# Nanobody variants against a Chloroflexota hydroxylase

The starting design was a 116-residue nanobody (VHH) modelled against a largely helical face of a hydroxylase from Chloroflexota. The target sequence may represent a single domain of the enzyme.

Target sequence: MTNERSLDEKLLEEGADWIAEMVSEELGGFIPSELCDLVMQAELKIRTETGDLLMDHDSMAERIMEIFIADPEVPTQDGAVSAFIVREILHWEDEFRSMAGHPRRVRG

Starting design: QLQLVESGGGLVQAGGSLRLSCTASGSNYNMGWFRQGPGKEREFVAYIHSKTGKTWYADSVKGRFTISRDNAKNTLYLQMNSLKSEDTAVYYCAAIRGVFSGGRVWGKGTRVTVSS

The two are predicted to dock like this:
């Protein structure tokens, strides 16, 4: 069964590599695009379920970390995935959306 | 403290060309141009990645505008050709940075008016 993906889902797929490159460059390390994709998928789910399209990045990062900590397939135990990294990914996602012509406002 | 100063704006006829400049007080920043037309929100125009020189453009300006950089002068350029009345806006230079680095820094803007 095939469904059309939402605009946000299409943007997330196209941007994950770019976001990973920007975050990796800023932090001086390697951030895989797979992590960026997981963050953005969790963000989309949270905005959809809460209806809060303007939720600030700090609050969003906290909620995403709650999801990741509860997920045994996300390696949060060794500090590789942290709220700080998630917050940076969310920032660069908004930069990507601006470049793609679909900017989003968030609180604060 | 990074400072960005734009120049090169002015009045130009539709179909004409204009070159904007942005002088930065430092180097090694990812840079872009944004614009805000009358009654509109500020929108993305063009981006250049510091380390690779890779560029991105808004669909509305592709093929007409070219972003470039002179690293020796710490200067970002926007060559605007085939100008349209819809290009009328205040153009802003920006350093595009992550939250850890303090976020975006904006210039004060330079006004471009395209007369028909």
């Amino acid at each position: 069964m095939t469904n059309e993906r939402s605009l946000d889902e299409k943007l997330l797929e196209e941007g994950a590599d770019w976001i990973a490159e920007m975050v990796s460059e800023e932090l001086g390390g390697f951030i895989p695009s797979e992590l960026c994709d997981l963050v953005m998928q969790a963000e989309l789910k949270i905005r959809t379920e809460t209806g809060d399209l303007l939720m600030d990045h700090d609050s969003m990062a906290e909620r995403i970390m709650e999801i990741f900590i509860a997920d045994p397939e996300v390696p949060t135990q060794d500090g590789a995935v942290s709220a700080f990294i998630v917050r940076e990914i969310l920032h660069w996602e908004d930069e990507f959306r601006s470049m793609a012509g679909h900017p989003r406002r968030v609180r604060g | 403290q990074l400072q960005l100063v734009e120049s090169g704006g002015g009045l130009v006829q539709a179909g004409g060309s204009l070159r904007l400049s942005c002088t930065a007080s430092g180097s090694n920043y990812n840079m872009g141009w944004f614009r805000q037309g009358p009654g509109k929100e500020r929108e993305f125009v063009a981006y250049i990645h510091s380390k690779t020189g890779k560029t991105w453009y808004a669909d509305s300006v592709k093929g007409r505008f070219t972003i470039s950089r002179d690293n020796a002068k710490n200067t970002l350029y926007l060559q605007m050709n085939s100008l349209k009345s819809e290009d009328t806006a205040v153009y802003y230079c920006a350093a595009i940075r992550g939250v850890f680095s303090g976020g975006r820094v904006w210039g004060k803007g330079t006004r471009v008016t395209v007369s028909s």

Residues are numbered sequentially along each chain, not by an antibody scheme. The binder's F44, Y47 and W56 covered a patch formed by the target's W18, F96, S98 and M99, while its N30, H49 and K51 converged on the target's E25. The binder's CDR3 loop, from I96 to R104, lay across the target's E26, F84, E88, H91, W92 and E95.

Changes in binding were judged from computed structures, and nothing was measured experimentally.

## H49->I

The H49->I variant was predicted to bind more weakly than the starting design. The binder's histidine had rested against the target's M22 and hydrogen-bonded to E25. Isoleucine cannot make that bond, a likely cost, although the variant's pose was too uncertain to confirm it.

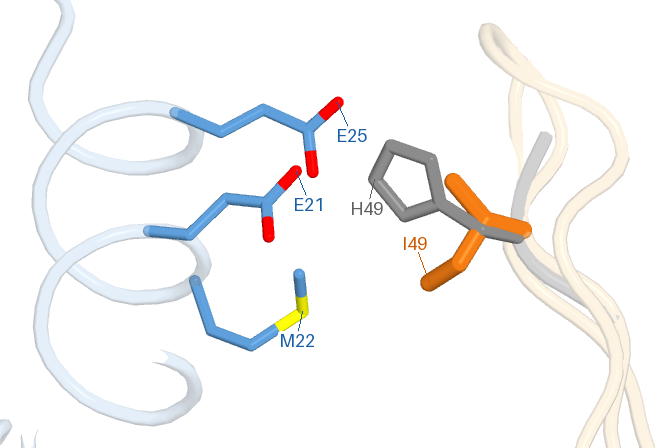
H49->I laid onto the earlier pose, with the old side chain in gray, the new one in orange and the target's E21, M22 and E25 in blue. These views use one predicted model apiece and draw its polar contacts as dashes; the text follows the consensus of the predictions, so the two can differ.

## R97->T and V99->W

Together, R97->T and V99->W scored below the starting design. The binder's R97 and V99 had made backbone hydrogen bonds to the target's H91 and E88, respectively, with the valine also touching H91. A branched threonine or bulky tryptophan may have disturbed that arrangement, but no reliable complex emerged, and neither mutation can be singled out.

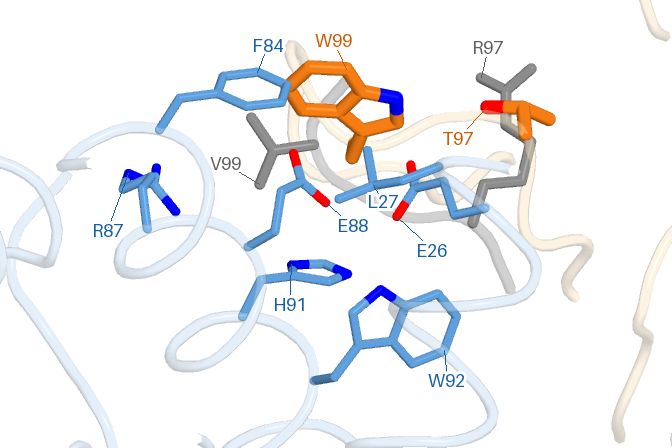
R97->T and V99->W overlaid on the earlier pose, near target residues including E88, H91 and W92.

## H49->M

H49->M was expected to reduce affinity relative to the start, and the variant could not be placed with confidence. Methionine is more flexible than isoleucine, but it too has no hydrogen-bond donor for the target's E25. Both results suggest that hydrophobic contact with the target's M22 cannot replace the histidine's polar interaction.

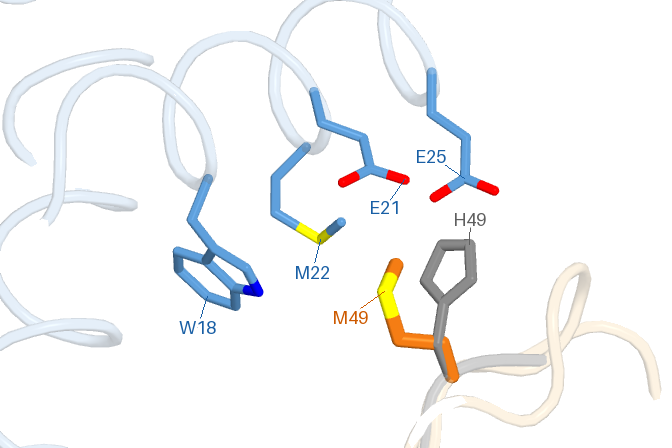
H49->M set on the earlier pose beside the target's W18, E21, M22 and E25.

## S101->D

S101->D brought a predicted loss against the starting design. The binder's serine had hydrogen-bonded to the target's E26 through both backbone and side chain. The new contacts were uncertain, but replacing a hydroxyl with a negative charge next to a glutamate would plausibly cause repulsion.

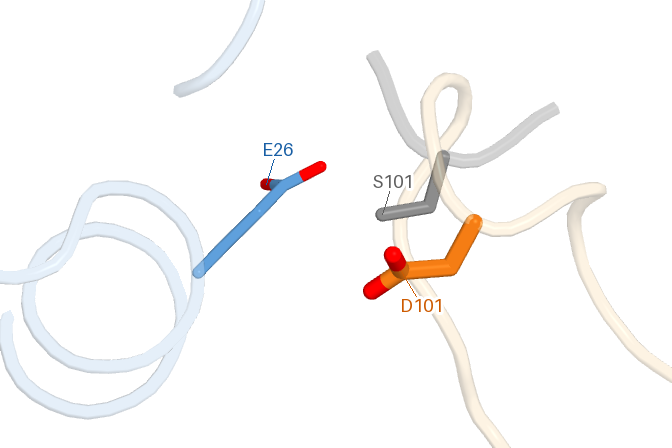
S101->D next to the target's E26.

## G98->H and V99->R

With G98->H and V99->R, the nanobody was predicted to bind worse than the start. The original pair had made backbone hydrogen bonds to the target's E26 and E88, whereas the variant had no dependable pose. Arginine might seem suited to these acidic neighbours, but any benefit could have been outweighed by losing glycine, which fits spaces and backbone angles that other residues cannot.

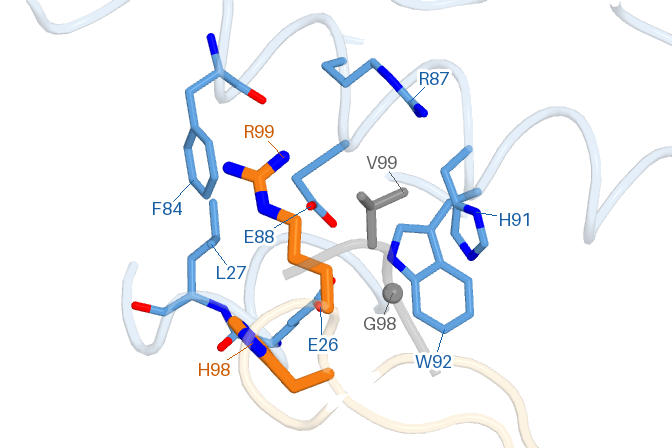
G98->H and V99->R superimposed on the earlier pose, with target residues including E26, E88 and H91.

## H49->M and G98->T

Combining H49->M with G98->T scored below the starting design, which remained the best design so far. The variant lacked the histidine that bonded to the target's E25 and the glycine that bonded to E26, and its placement was unresolved. Since H49->M was unfavourable alone, this says little about the threonine.

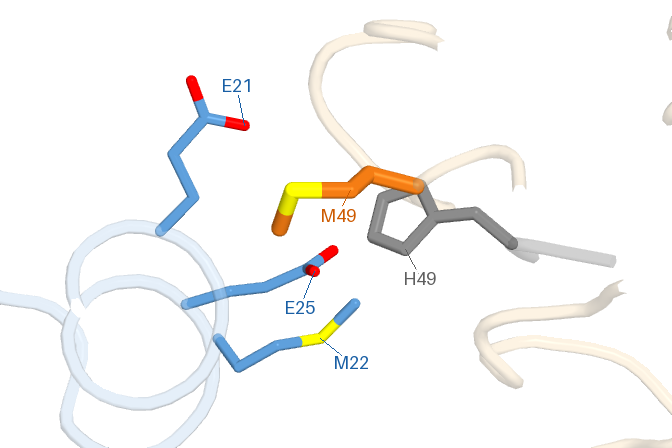
The H49->M mutation with the target's E21, M22 and E25.

## V99->Y and S101->N

The variant carrying V99->Y and S101->N was predicted to bind far more tightly than the start and became the best design so far. The binder's Y99 kept the backbone bond to the target's E88 and the contact with H91, and also reached R87, as did the binder's neighbouring F100. N101 hydrogen-bonded to the target's E26, though without the backbone bond that serine had made.

A tyrosine ring offers a broad surface for arginine and histidine side chains to lie against, which may explain the gain. The two mutations arrived together, however, so their contributions cannot be separated. Both were carried forward.

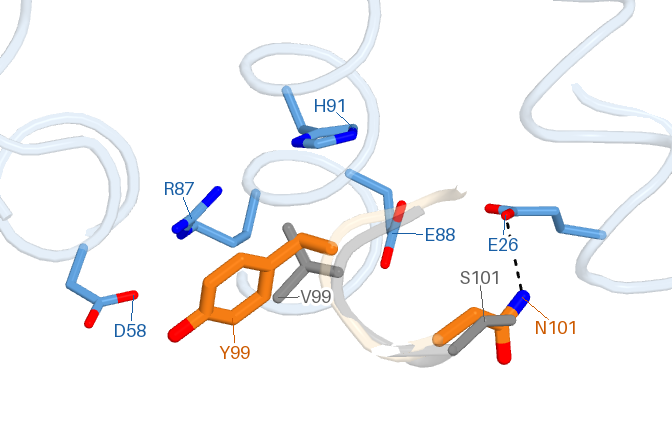
V99->Y and S101->N among the target's E26, D58, R87, E88 and H91.

## R104->H

R104->H produced a large predicted loss relative to the new best design. The binder's arginine had lain against the target's E95 and formed a salt bridge with it. Histidine is shorter and mostly uncharged at neutral pH, so it probably could not maintain that pairing, though there was no trustworthy pose to inspect.

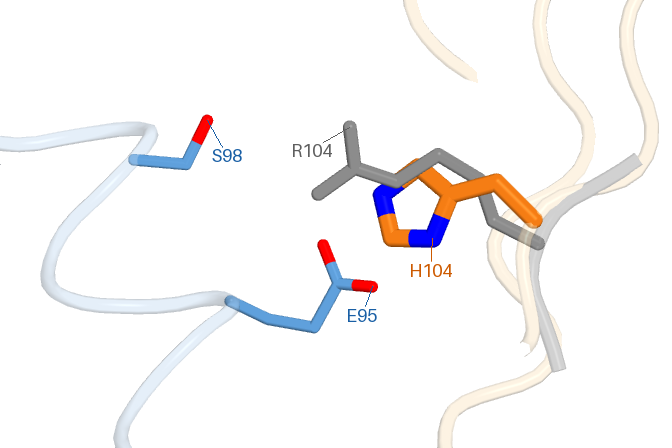
R104->H laid onto the earlier pose by the target's E95 and S98.

## G98->Y and N101->F

G98->Y with N101->F scored far below the best design so far. Both original binder residues had hydrogen-bonded to the target's E26, and where their replacements would sit was unclear. Phenylalanine has no side-chain donor, and two added rings may have crowded the loop around this glutamate.

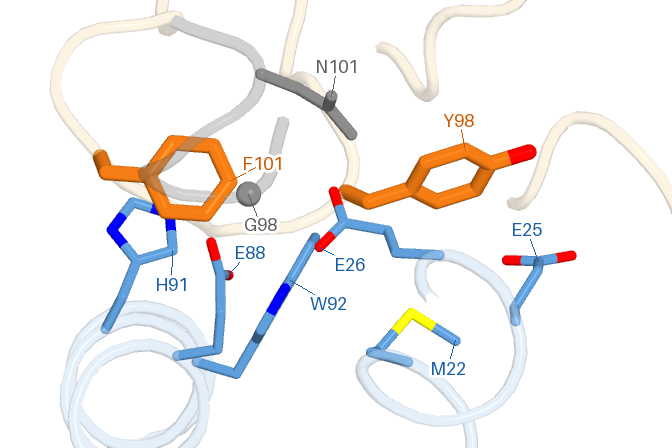
G98->Y and N101->F on the earlier pose, with target residues including E25, E26 and W92.

## K51->R

K51->R left predicted binding essentially unchanged and was not kept. The binder's lysine had touched the target's E25 and formed a salt bridge with it, while arginine bridged to both E21 and E25. Surface salt bridges compete with water and often add little, which may be why the extra partner made no clear difference.

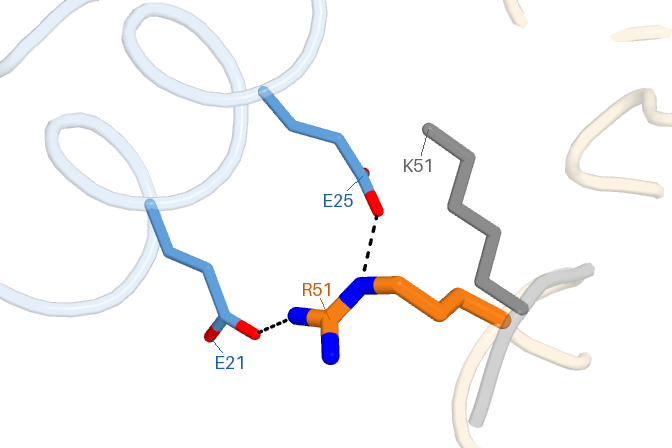
K51->R alongside the target's E21 and E25.

## I96->L

I96->L was expected to enhance affinity and was added to the best design so far. The binder's isoleucine had contacted the target's W92 and E95, whereas leucine contacted only W92. Elsewhere, the target's E25 regained a hydrogen bond from the binder's N30 and lost its salt bridge with the binder's K51. Leucine branches farther from the backbone and may fit the tryptophan more comfortably, but the contacts alone do not explain the gain.

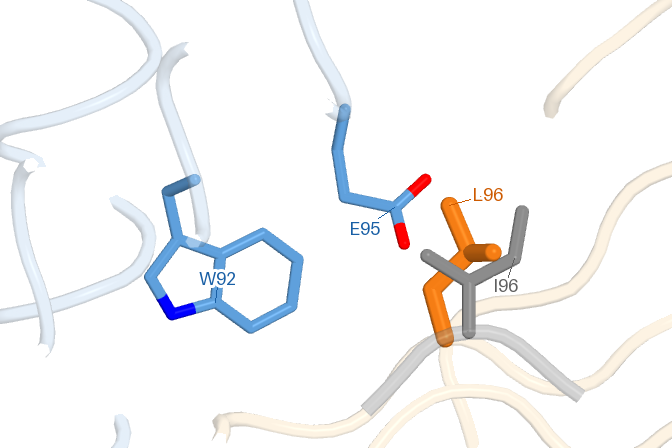
I96->L with the target's W92 and E95.

## F100->V

F100->V gave a predicted gain over the L96 design, making this variant the best design so far. The binder's phenylalanine had leaned on the target's F84, R87 and E88. Valine gave up R87, kept the other two along with the backbone bond to E88, and added the target's E26 and L27.

The binder's Y99 now also touched and hydrogen-bonded to the target's H57. Farther away, the binder's W56 gained contact with the target's W18 and lost a hydrogen bond to the backbone of M99. The smaller side chain may have let the loop settle more closely against the helices.

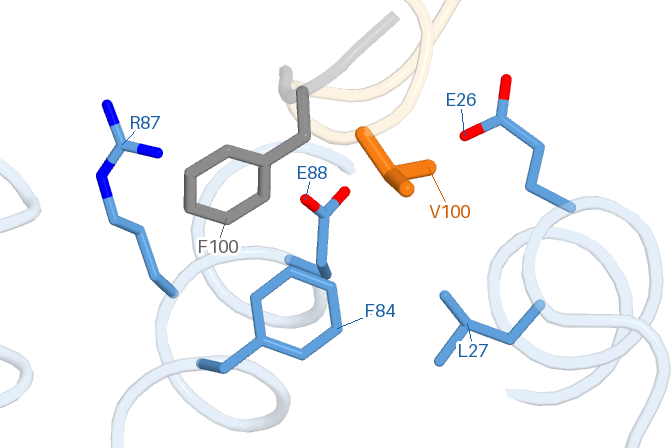
F100->V surrounded by the target's E26, L27, F84, R87 and E88.

## N101->H

The N101->H variant was predicted to bind worse than the best design so far. Like asparagine, histidine hydrogen-bonded to the target's E26, and it also pressed against that residue. No lost contact accounts for the result, although the ring may have been an awkward fit where a small amide sufficed.

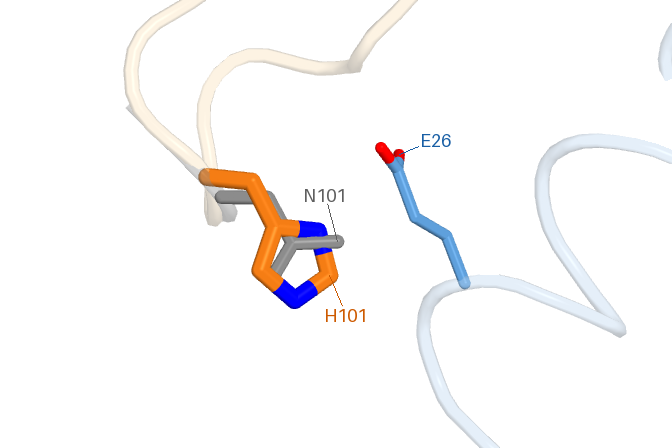
N101->H beside the target's E26.

## N30->L

N30->L was expected to reduce affinity and was set aside. The binder's asparagine had touched the target's M22 and hydrogen-bonded to E25. Leucine instead met the target's W18 and W92, while the binder's Y47 gained a hydrogen bond to the target's E95. These additions apparently did not compensate, which again points to the value of polar partners for E25.

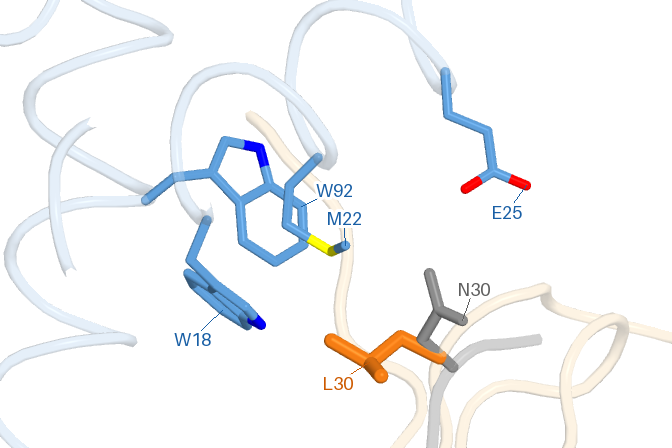
N30->L near the target's W18, M22, E25 and W92.

## R97->Q and G98->F

Pairing R97->Q with G98->F led to a large predicted loss against the best design so far. The binder's R97 and G98 had anchored the loop through backbone bonds to the target's H91 and E26, and the variant had no well-defined placement. Every variant that replaced G98 fared worse, consistent with a need for glycine, but each also carried a second mutation.

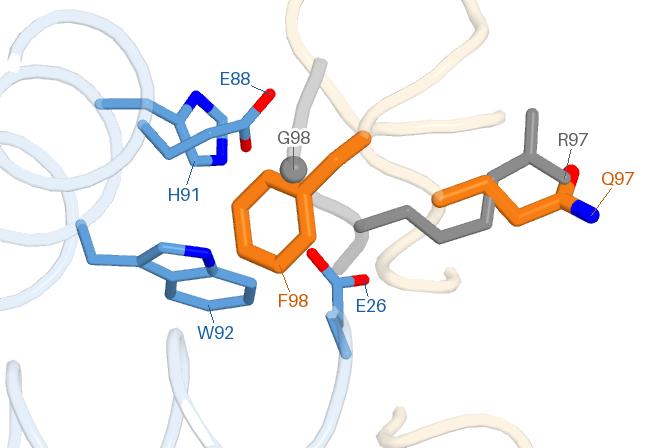
R97->Q and G98->F overlaid on the earlier pose with the target's E26, E88, H91 and W92.

## Y47->M and N101->Y

With Y47->M and N101->Y, the nanobody was predicted to bind more weakly than the best design so far. At binder position 47, methionine kept the contact with the target's W18 but lost M99. The binder's Y101 lay against the target's E26 and bonded to its backbone, replacing asparagine's hydrogen bond, and the binder's N30 lost its bond to the target's E25. Thinner hydrophobic coverage, extra bulk at position 101 or both could be responsible.

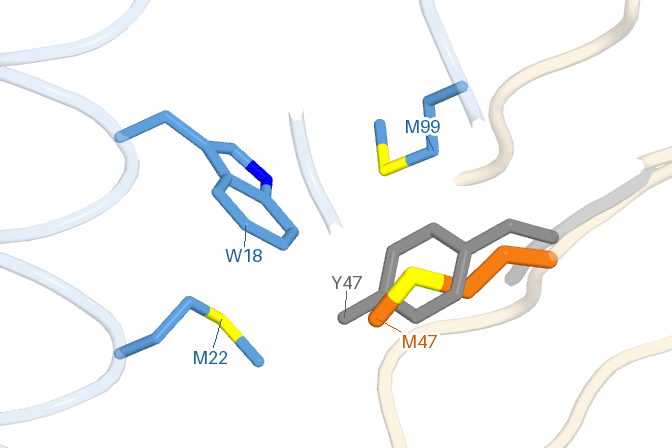
The Y47->M mutation with the target's W18, M22 and M99.

## The overall best design and what the target favors

The best design overall carried I96->L, V99->Y, F100->V and S101->N. It was predicted to bind far better than the start, with a confidently modelled interface.

Final design: QLQLVESGGGLVQAGGSLRLSCTASGSNYNMGWFRQGPGKEREFVAYIHSKTGKTWYADSVKGRFTISRDNAKNTLYLQMNSLKSEDTAVYYCAALRGYVNGGRVWGKGTRVTVSS

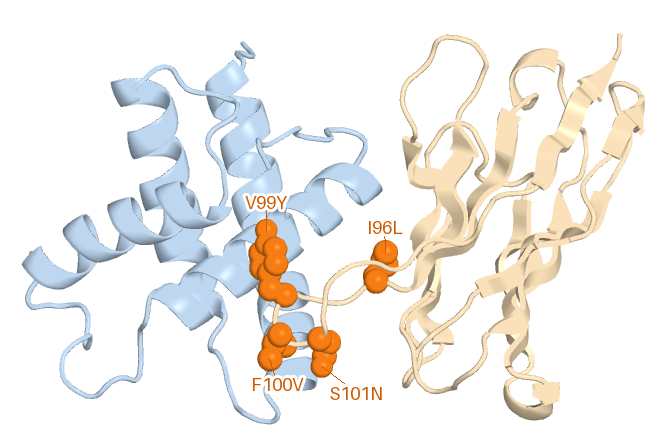
The whole final complex, with the target in pale blue, the binder in pale orange and the side chains that differ from the start as orange spheres.

The predictions favor a binder whose CDR3 backbone, at positions 97 to 100, hydrogen-bonds to the target's E26, E88 and H91. On that loop, they prefer leucine at 96 against the target's W92 and a compact valine at 100 against its L27 and F84. Tyrosine at 99, reaching the target's H57, R87 and H91, is supported in combination with asparagine at 101, a small neutral donor for the target's E26. Glycine is the safest choice at 98.

Around the loop, the target's glutamates call for complementary partners: hydrogen-bonding side chains at binder positions 30 and 49 for E25, and arginine at 104 for E95. The binder's aromatic F44, Y47 and W56 cover the target's W18, S98 and M99, and its E41 pairs with the target's R105, although none of these binder positions was varied alone.

The predictions argue against hydrophobic replacements at binder positions 30 and 49, a negative charge or a ring at 101, and giving up the long, positive side chain at 104. With less certainty, they also discourage replacing the binder's R97 or G98.